# Substitutions in a nanobody directed at a Corynebacterium IrrE N-terminal-like domain

The target was an IrrE N-terminal-like domain-containing protein from Corynebacterium, and the sequence used may represent a single domain of it. The site was largely helical, bringing together the N-terminus, a central helix-loop-helix segment and the C-terminal helix. All structures and binding outcomes described here were predicted by a structural model, and none was measured experimentally.

Target sequence: MMDPDALAEALGVILAEHTGGEKGRYYGGRHISLRRGLGPVNRRCALAHELGHLISGHDPTAAGWIRARQERQADEFAARLLISPIEYALAEQLHGPSLSAIAHELGVTVHLATTWQSLYERQSA

Starting nanobody sequence: QLQLVESGGGLVQAGGSMRLSCAASRNVFLDDVGWHRQAPGKQRELVAKIRVVGTSYADSVKGRFTISRDNTKNTVYLQMNSLKVEDTAVYYCAAGSFITLESYWGQGTQVTVSS

Predicted complex (target, then binder):
């Protein structure tokens, strides 16, 4: 299982915590915070999402459609980082097309499993 | 398109060592590359995988197996030490493309550990 903490360390991320609000925040540069008290799955996915912002060089002050695009891109990065195509195919073979069962098997949120499936379908069309 | 070719399998006595190689037809540095194995009548299981920032291993092989790569040869290796009869299986190299999300599998190589 790939751990986004290892990637964050390699990239020199300055990681903090916050209370309340969204699960993760990207402040620009190398600064990320995660909400205190997240369960392991939520924490893994939130960190991967914020790393997507960092690697893409997103402007944290963006708004409107630019912000919406940034959020999609960060989700897509997190899906690629956390979901192995091989492991997804094996999970789907085991559980059928149930995204909730696949997400549980893979240790990711249903949102990221859905994101991955959408990416795969777009590239296959 | 990605082709994966395994080599290095064969017959070995328990306690012995063996090194498997997986030659890729292109650079797989960003991809999820790993070794899986399937013994007769058993489900295929992940043995080890390697990515840009880390490796992971099945509990049954930790401390005995090491996955590594040589990016100049587009090759991923599995060093298997202290082999047990239970390690007998067909070993498959597999890669998941980071960009296209397609999965690729090698043909498999038989590893047989005799007591």
């Amino acid at each position: 299982m790939m751990d986004p903490d290892a990637l964050a360390e390699a990239l020199g991320v300055i990681l903090a915590e916050h209370t309340g609000g969204e699960k993760g925040r990207y402040y620009g540069g190398r600064h990320i915070s995660l909400r205190r008290g997240l369960g392991p799955v939520n924490r893994r996915c939130a960190l991967a999402h914020e790393l997507g912002h960092l690697i893409s060089g997103h402007d944290p002050t963006a708004a409107g459609w630019i912000r919406a695009r940034q959020e999609r891109q960060a989700d897509e990065f997190a899906a690629r980082l956390l979901i192995s195509p091989i492991e997804y195919a094996l999970a789907e073979q085991l559980h059928g097309p149930s995204l909730s069962a696949i997400a549980h098997e893979l240790g990711v949120t249903v949102h990221l499993a859905t994101t991955w499936q959408s990416l795969y379908e777009r590239q296959s069309a | 398109q990605l082709q994966l070719v395994e080599s290095g399998g064969g017959l070995v006595q328990a306690g012995g060592s063996m090194r498997l190689s997986c030659a890729a037809s292109r650079n797989v540095f960003l991809d999820d590359v790993g070794w899986h194995r399937q013994a007769p009548g058993k489900q295929r299981e992940l043995v080890a995988k390697i990515r840009v920032v880390g490796t992971s291993y099945a509990d049954s092989v930790k401390g005995r197996f090491t996955i590594s790569r040589d990016n100049t040869k587009n090759t991923v290796y599995l060093q298997m030490n202290s082999l047990k009869v239970e390690d007998t299986a067909v070993y498959y190299c597999a890669a998941g493309s980071f960009i296209t999300l397609e999965s690729y599998w090698g043909q498999g190589t038989q590893v047989t550990v005799s007591s």

Residues were numbered sequentially along each chain, not by an antibody scheme. In CDR2 of the starting binder, K49 formed a salt bridge with target E87, V53 rested on target A6, and R51 lay against target M2 while hydrogen bonding to the target backbone at R80 and L81. In CDR3, the backbones of F98 and I99 bonded to target R80, with I99 also reaching target Q123, and L101 sat against target P85, W116, L119 and Y120. Binder A94 and the framework residue W105 both met target I86. Each step was made on the best design so far and judged against it.

1. D32S, in CDR1, greatly reduced predicted binding. The aspartate had only grazed target S84, P85 and I86, where the central loop runs into a helix, yet with serine the model could not place the binder reliably. Such light contacts did not explain so large a loss. D32 was retained.

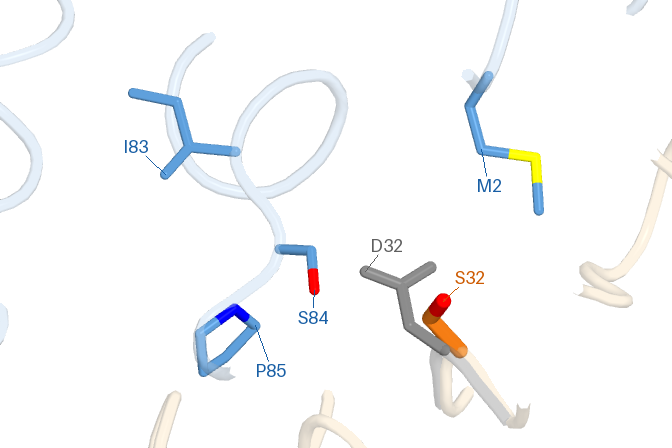
D32S laid onto the earlier design's pose, with the old side chain in gray, the new one in orange and target M2, I83, S84 and P85 in blue. The close-ups each come from a single predicted structure, whose polar contacts are dashed; the description keeps to bonds found in a majority of the models.

2. E102R, in CDR3, was favored by the calculation and was carried forward. The glutamate had brushed target P85, Y120 and S124, and the arginine made similarly faint contact with target Q123 and S124. Binder I99 meanwhile lost its backbone hydrogen bond to target Q123. A longer side chain able to donate hydrogen bonds may have suited the end of the C-terminal helix, but the modelled contacts did not account for the gain.

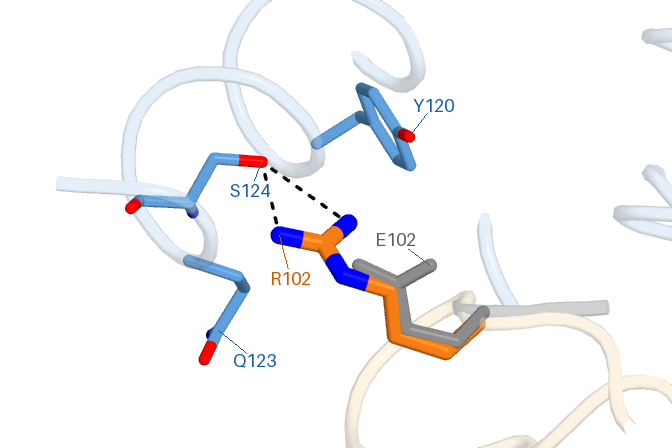
E102R beside target Y120, Q123 and S124.

3. G96D, in CDR3, was predicted to be strongly deleterious. The glycine had been in slight contact with target P85 and I86, whereas the aspartate variant had no dependable binding mode. There may have been too little room for a side chain, or a carboxylate may have been costly beside these nonpolar residues. The glycine stayed.

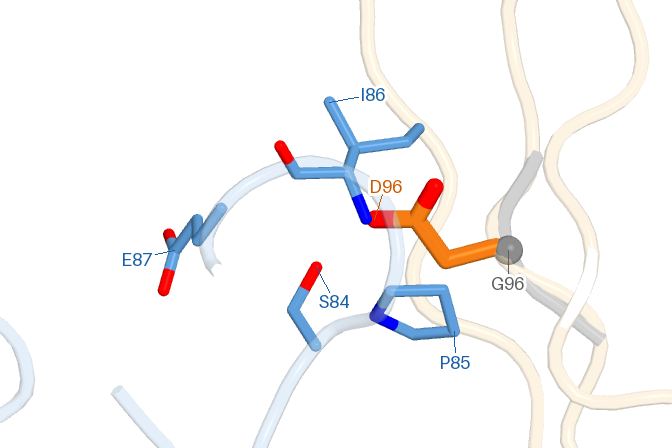
G96D laid onto the earlier design's pose, with target S84, P85, I86 and E87.

4. V52I/G54E, in CDR2, improved predicted binding, and the pair became part of the best design so far. V52 had scarcely reached target M2, but the larger isoleucine settled against both M2 and L7. G54 had lacked a consistent partner, while the glutamate lay against target D3 and hydrogen bonded to its backbone, despite their like charges. Elsewhere, binder R102 gained a hydrogen bond to the backbone of target Y120, and binder L101 lost its packing against target P85. Fuller coverage of the target's N-terminus plausibly helped, although neither substitution could be credited separately.

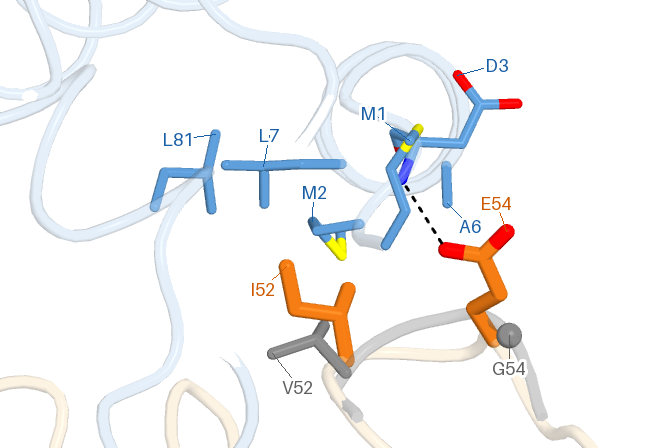
V52I/G54E with target M1, M2, D3, A6, L7 and L81.

5. D32N made the design far less likely to bind, by the model, and was discarded. In the best design so far, D32 lay against target S84 and hydrogen bonded to it, although the like charge of target E87 was close. The asparagine kept no stable contact. The salt bridge from binder K49 to target E87 also disappeared, as did the packing of binder L101 on target L119 and the bond from binder R102 to target Y120, while binder L30 gained contact with target L7. Since asparagine is nearly the same shape as aspartate, the carboxylate itself appeared to matter.

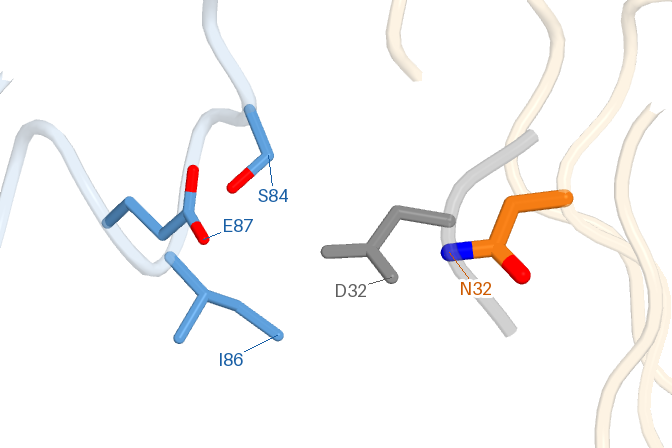
D32N near target S84, I86 and E87.

6. F98H, in CDR3, was heavily disfavored by the calculation and was not kept. The phenyl ring had nestled against target F77, R80 and L81, while the residue's backbone bonded to R80. With histidine, no reliable complex emerged. The smaller, more polar ring was probably a poor match for a surface formed by phenylalanine, leucine and the aliphatic part of an arginine.

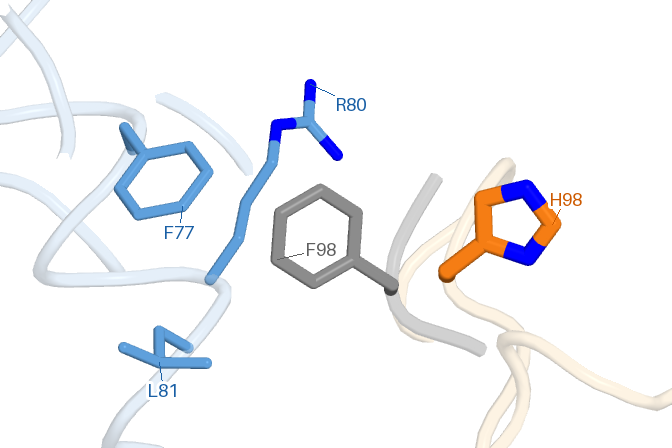
F98H with target F77, R80 and L81.

7. V53F, in CDR2, left predicted binding essentially unchanged. Valine had rested on target A6, and phenylalanine instead met target A10, about one helical turn further along. One small hydrophobic contact seemed to have been traded for another of similar worth, and V53 remained.

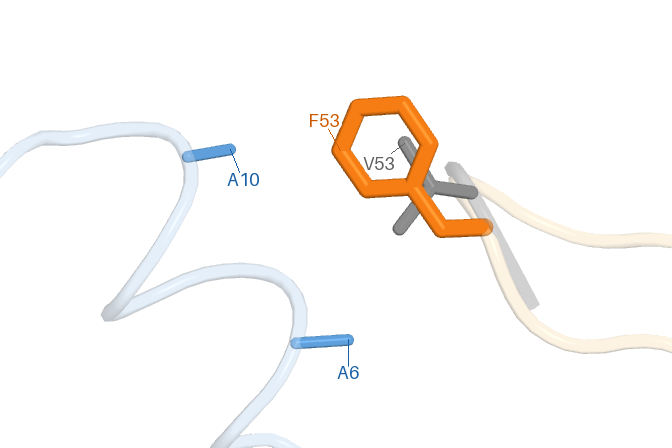
V53F beside target A6 and A10.

8. R102V reduced predicted binding and was set aside. By this stage the arginine hydrogen bonded to the target backbone at Y120 and Q123 and lay against target Y120 and A125. Valine held no lasting contact, and the binder adopted a different pose. Its short, nonpolar side chain presumably could neither span the gap nor replace the hydrogen bonds.

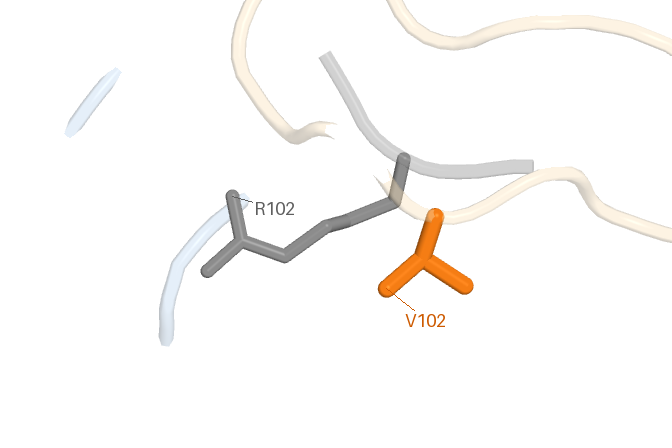
R102V with the old binder laid onto the new pose and no target residue near enough to be drawn.

9. With D32T, predicted binding was sharply reduced, so the aspartate again stayed. The model gave no trustworthy placement in which to look for the former hydrogen bond and packing with target S84. Threonine, like serine and asparagine, is polar but neutral, which strengthened the inference that hydrogen-bonding ability without the negative charge was insufficient here.

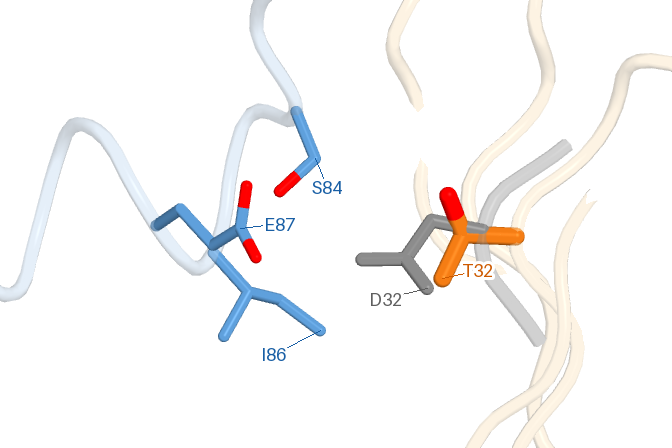
D32T near target S84, I86 and E87.

10. R102K was predicted to be highly deleterious and was not adopted. The arginine's bonds to the backbone of target Y120 and Q123, and its packing against Y120 and A125, gave way to a glancing contact with target P85. Positive charge alone therefore seemed inadequate. The broad guanidinium group can donate hydrogen bonds to neighbouring carbonyls at once, an arrangement that lysine's amine probably could not reproduce.

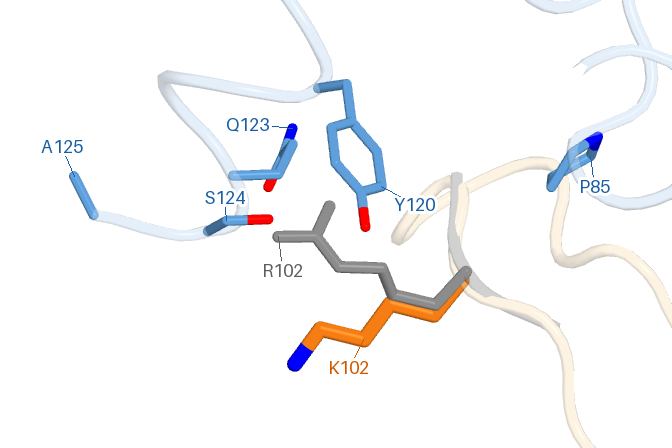
R102K with target P85, Y120, Q123, S124 and A125.

11. D32N/E54V was strongly disfavored by the calculation, and neither substitution was kept. Binder D32 had bonded to target S84 and binder E54 to the backbone of target D3, but the variant could not be positioned with confidence. Removing the like-charge pairings with target E87 and D3 thus brought no net benefit. Because D32N alone had already caused a large loss, the effect of E54V remained unresolved.

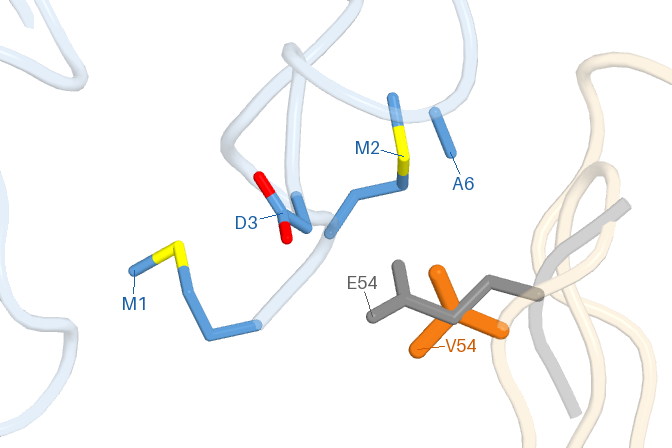
E54V with target M1, M2, D3 and A6.

12. F98Q left the design much less likely to bind, by the model. The ring's packing against target F77, R80 and L81 had no clear replacement, as the position of the whole binder became uncertain. Like histidine, the flexible, polar glutamine apparently lacked the hydrophobic surface this patch required, and F98 was retained.

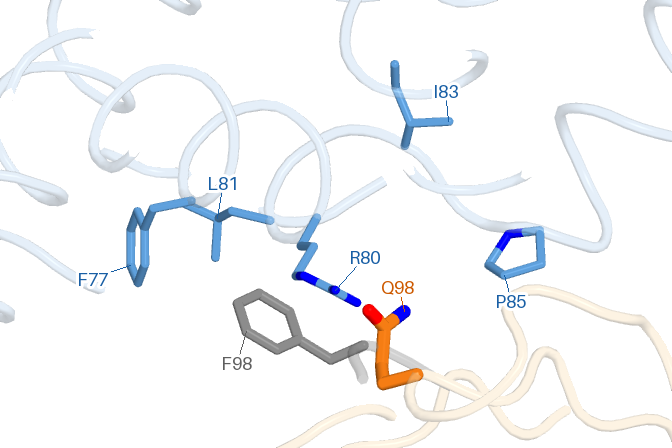
F98Q with target F77, R80, L81, I83 and P85.

13. I99L, in CDR3, was predicted to be beneficial and entered the best design so far. The leucine kept the backbone hydrogen bond to target R80 and recovered the one to target Q123, while binder L101 gained packing against R80. Since the bonds at this position came from the main chain, the effect was probably indirect. Moving the branch point away from the backbone may have let the loop seat more closely.

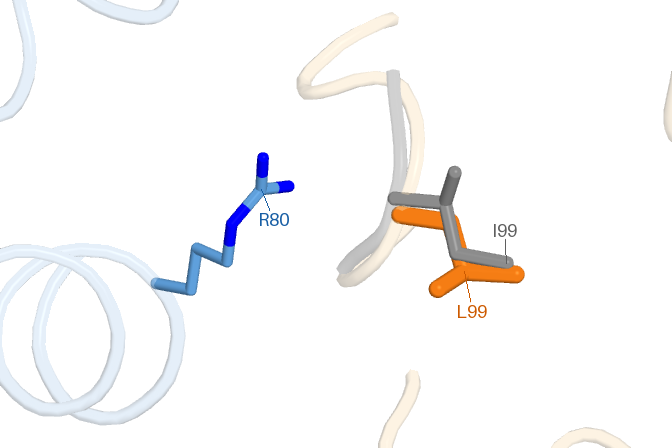
I99L beside target R80.

14. L101G, in CDR3, caused a large reduction in predicted binding and was dropped. The leucine had lain among target R80, W116, L119 and Y120, bridging the central segment and the C-terminal helix. Glycine made no persistent contact, and the binder shifted to another pose, consistent with the loss of a hydrophobic anchor.

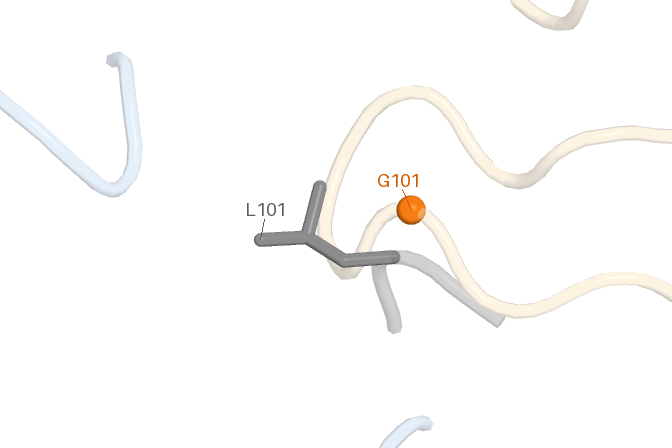
L101G with the old binder laid onto the new pose and no target residue within drawing range.

15. L101D was predicted to be severely deleterious, and L101 stayed. Aspartate maintained none of the leucine's contacts with target R80, W116, L119 and Y120, and the pose again changed. Even with target R80 nearby, a carboxylate seemed unable to replace a nonpolar side chain on this mostly hydrophobic surface.

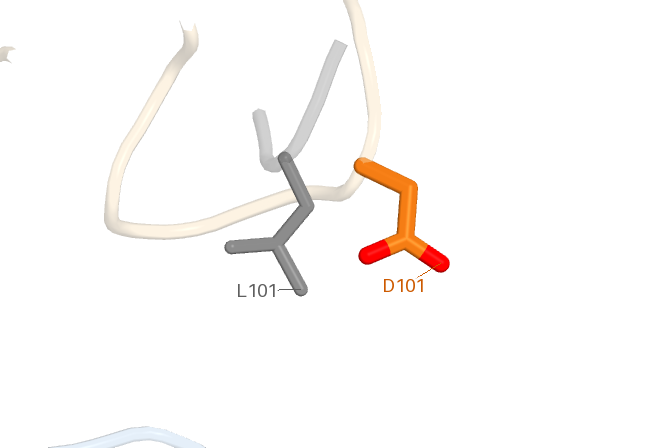
L101D with the old binder laid onto the new pose and no target residue close enough to appear.

16. F98P/T100S, in CDR3, greatly reduced predicted binding and was rejected. F98 had covered target F77, R80 and L81 and bonded to R80 through its backbone, whereas T100 had only skimmed target R80 and Q123. The variant yielded no convincing complex. Proline removes both the aromatic ring and the backbone NH, making it the likelier cause, but neither substitution was tested alone.

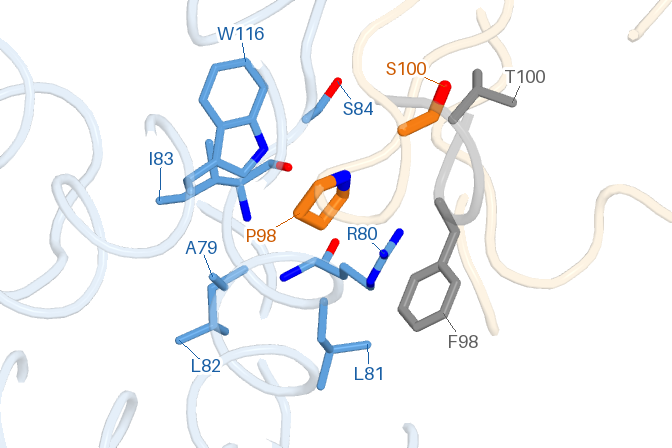
F98P/T100S laid onto the earlier design's pose, with target A79 through S84 and W116.

The best design overall was that of step 13, which carried V52I/G54E/I99L/E102R. Its predicted binding was greatly improved over the start, although confidence in the modelled interface was only moderate.

Final nanobody sequence: QLQLVESGGGLVQAGGSMRLSCAASRNVFLDDVGWHRQAPGKQRELVAKIRIVETSYADSVKGRFTISRDNTKNTVYLQMNSLKVEDTAVYYCAAGSFLTLRSYWGQGTQVTVSS

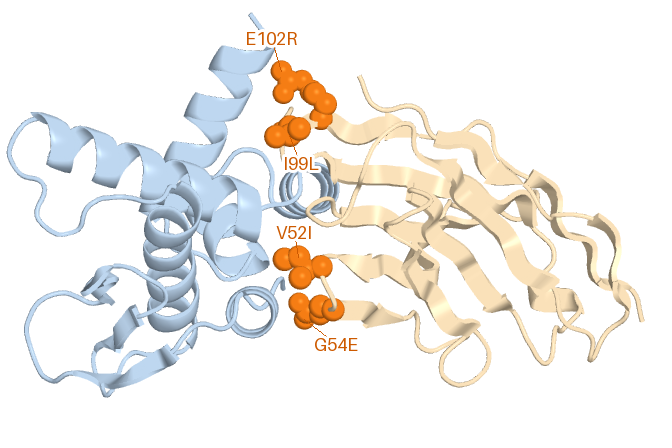
The whole final complex, with the target in pale blue, the binder in pale orange and the side chains that differ from the start as orange spheres.

Taken together, the predictions favored a binder with two hydrophobic anchors in CDR3: phenylalanine at 98 against target F77, R80 and L81, and leucine at 101 against target R80, W116, L119 and Y120. They also favored aspartate at 32, bonded to target S84, and arginine at 102, bonded to the backbone of the target's C-terminal helix. Leucine was preferred to isoleucine at 99. In CDR2, I52 and E54 were favored as a pair along the target's N-terminus, and position 53 accepted either valine or phenylalanine. Binder K49 and R51 supplied a salt bridge and bonds to the target backbone, but were never varied.

The calculations argued against polar or much smaller residues at the anchors, and against aspartate in place of binder G96. They also disfavored neutral replacements for D32 and either valine or lysine for R102, so at those two binder positions, keeping only the shape of the aspartate or the charge of the arginine was not enough to preserve predicted binding.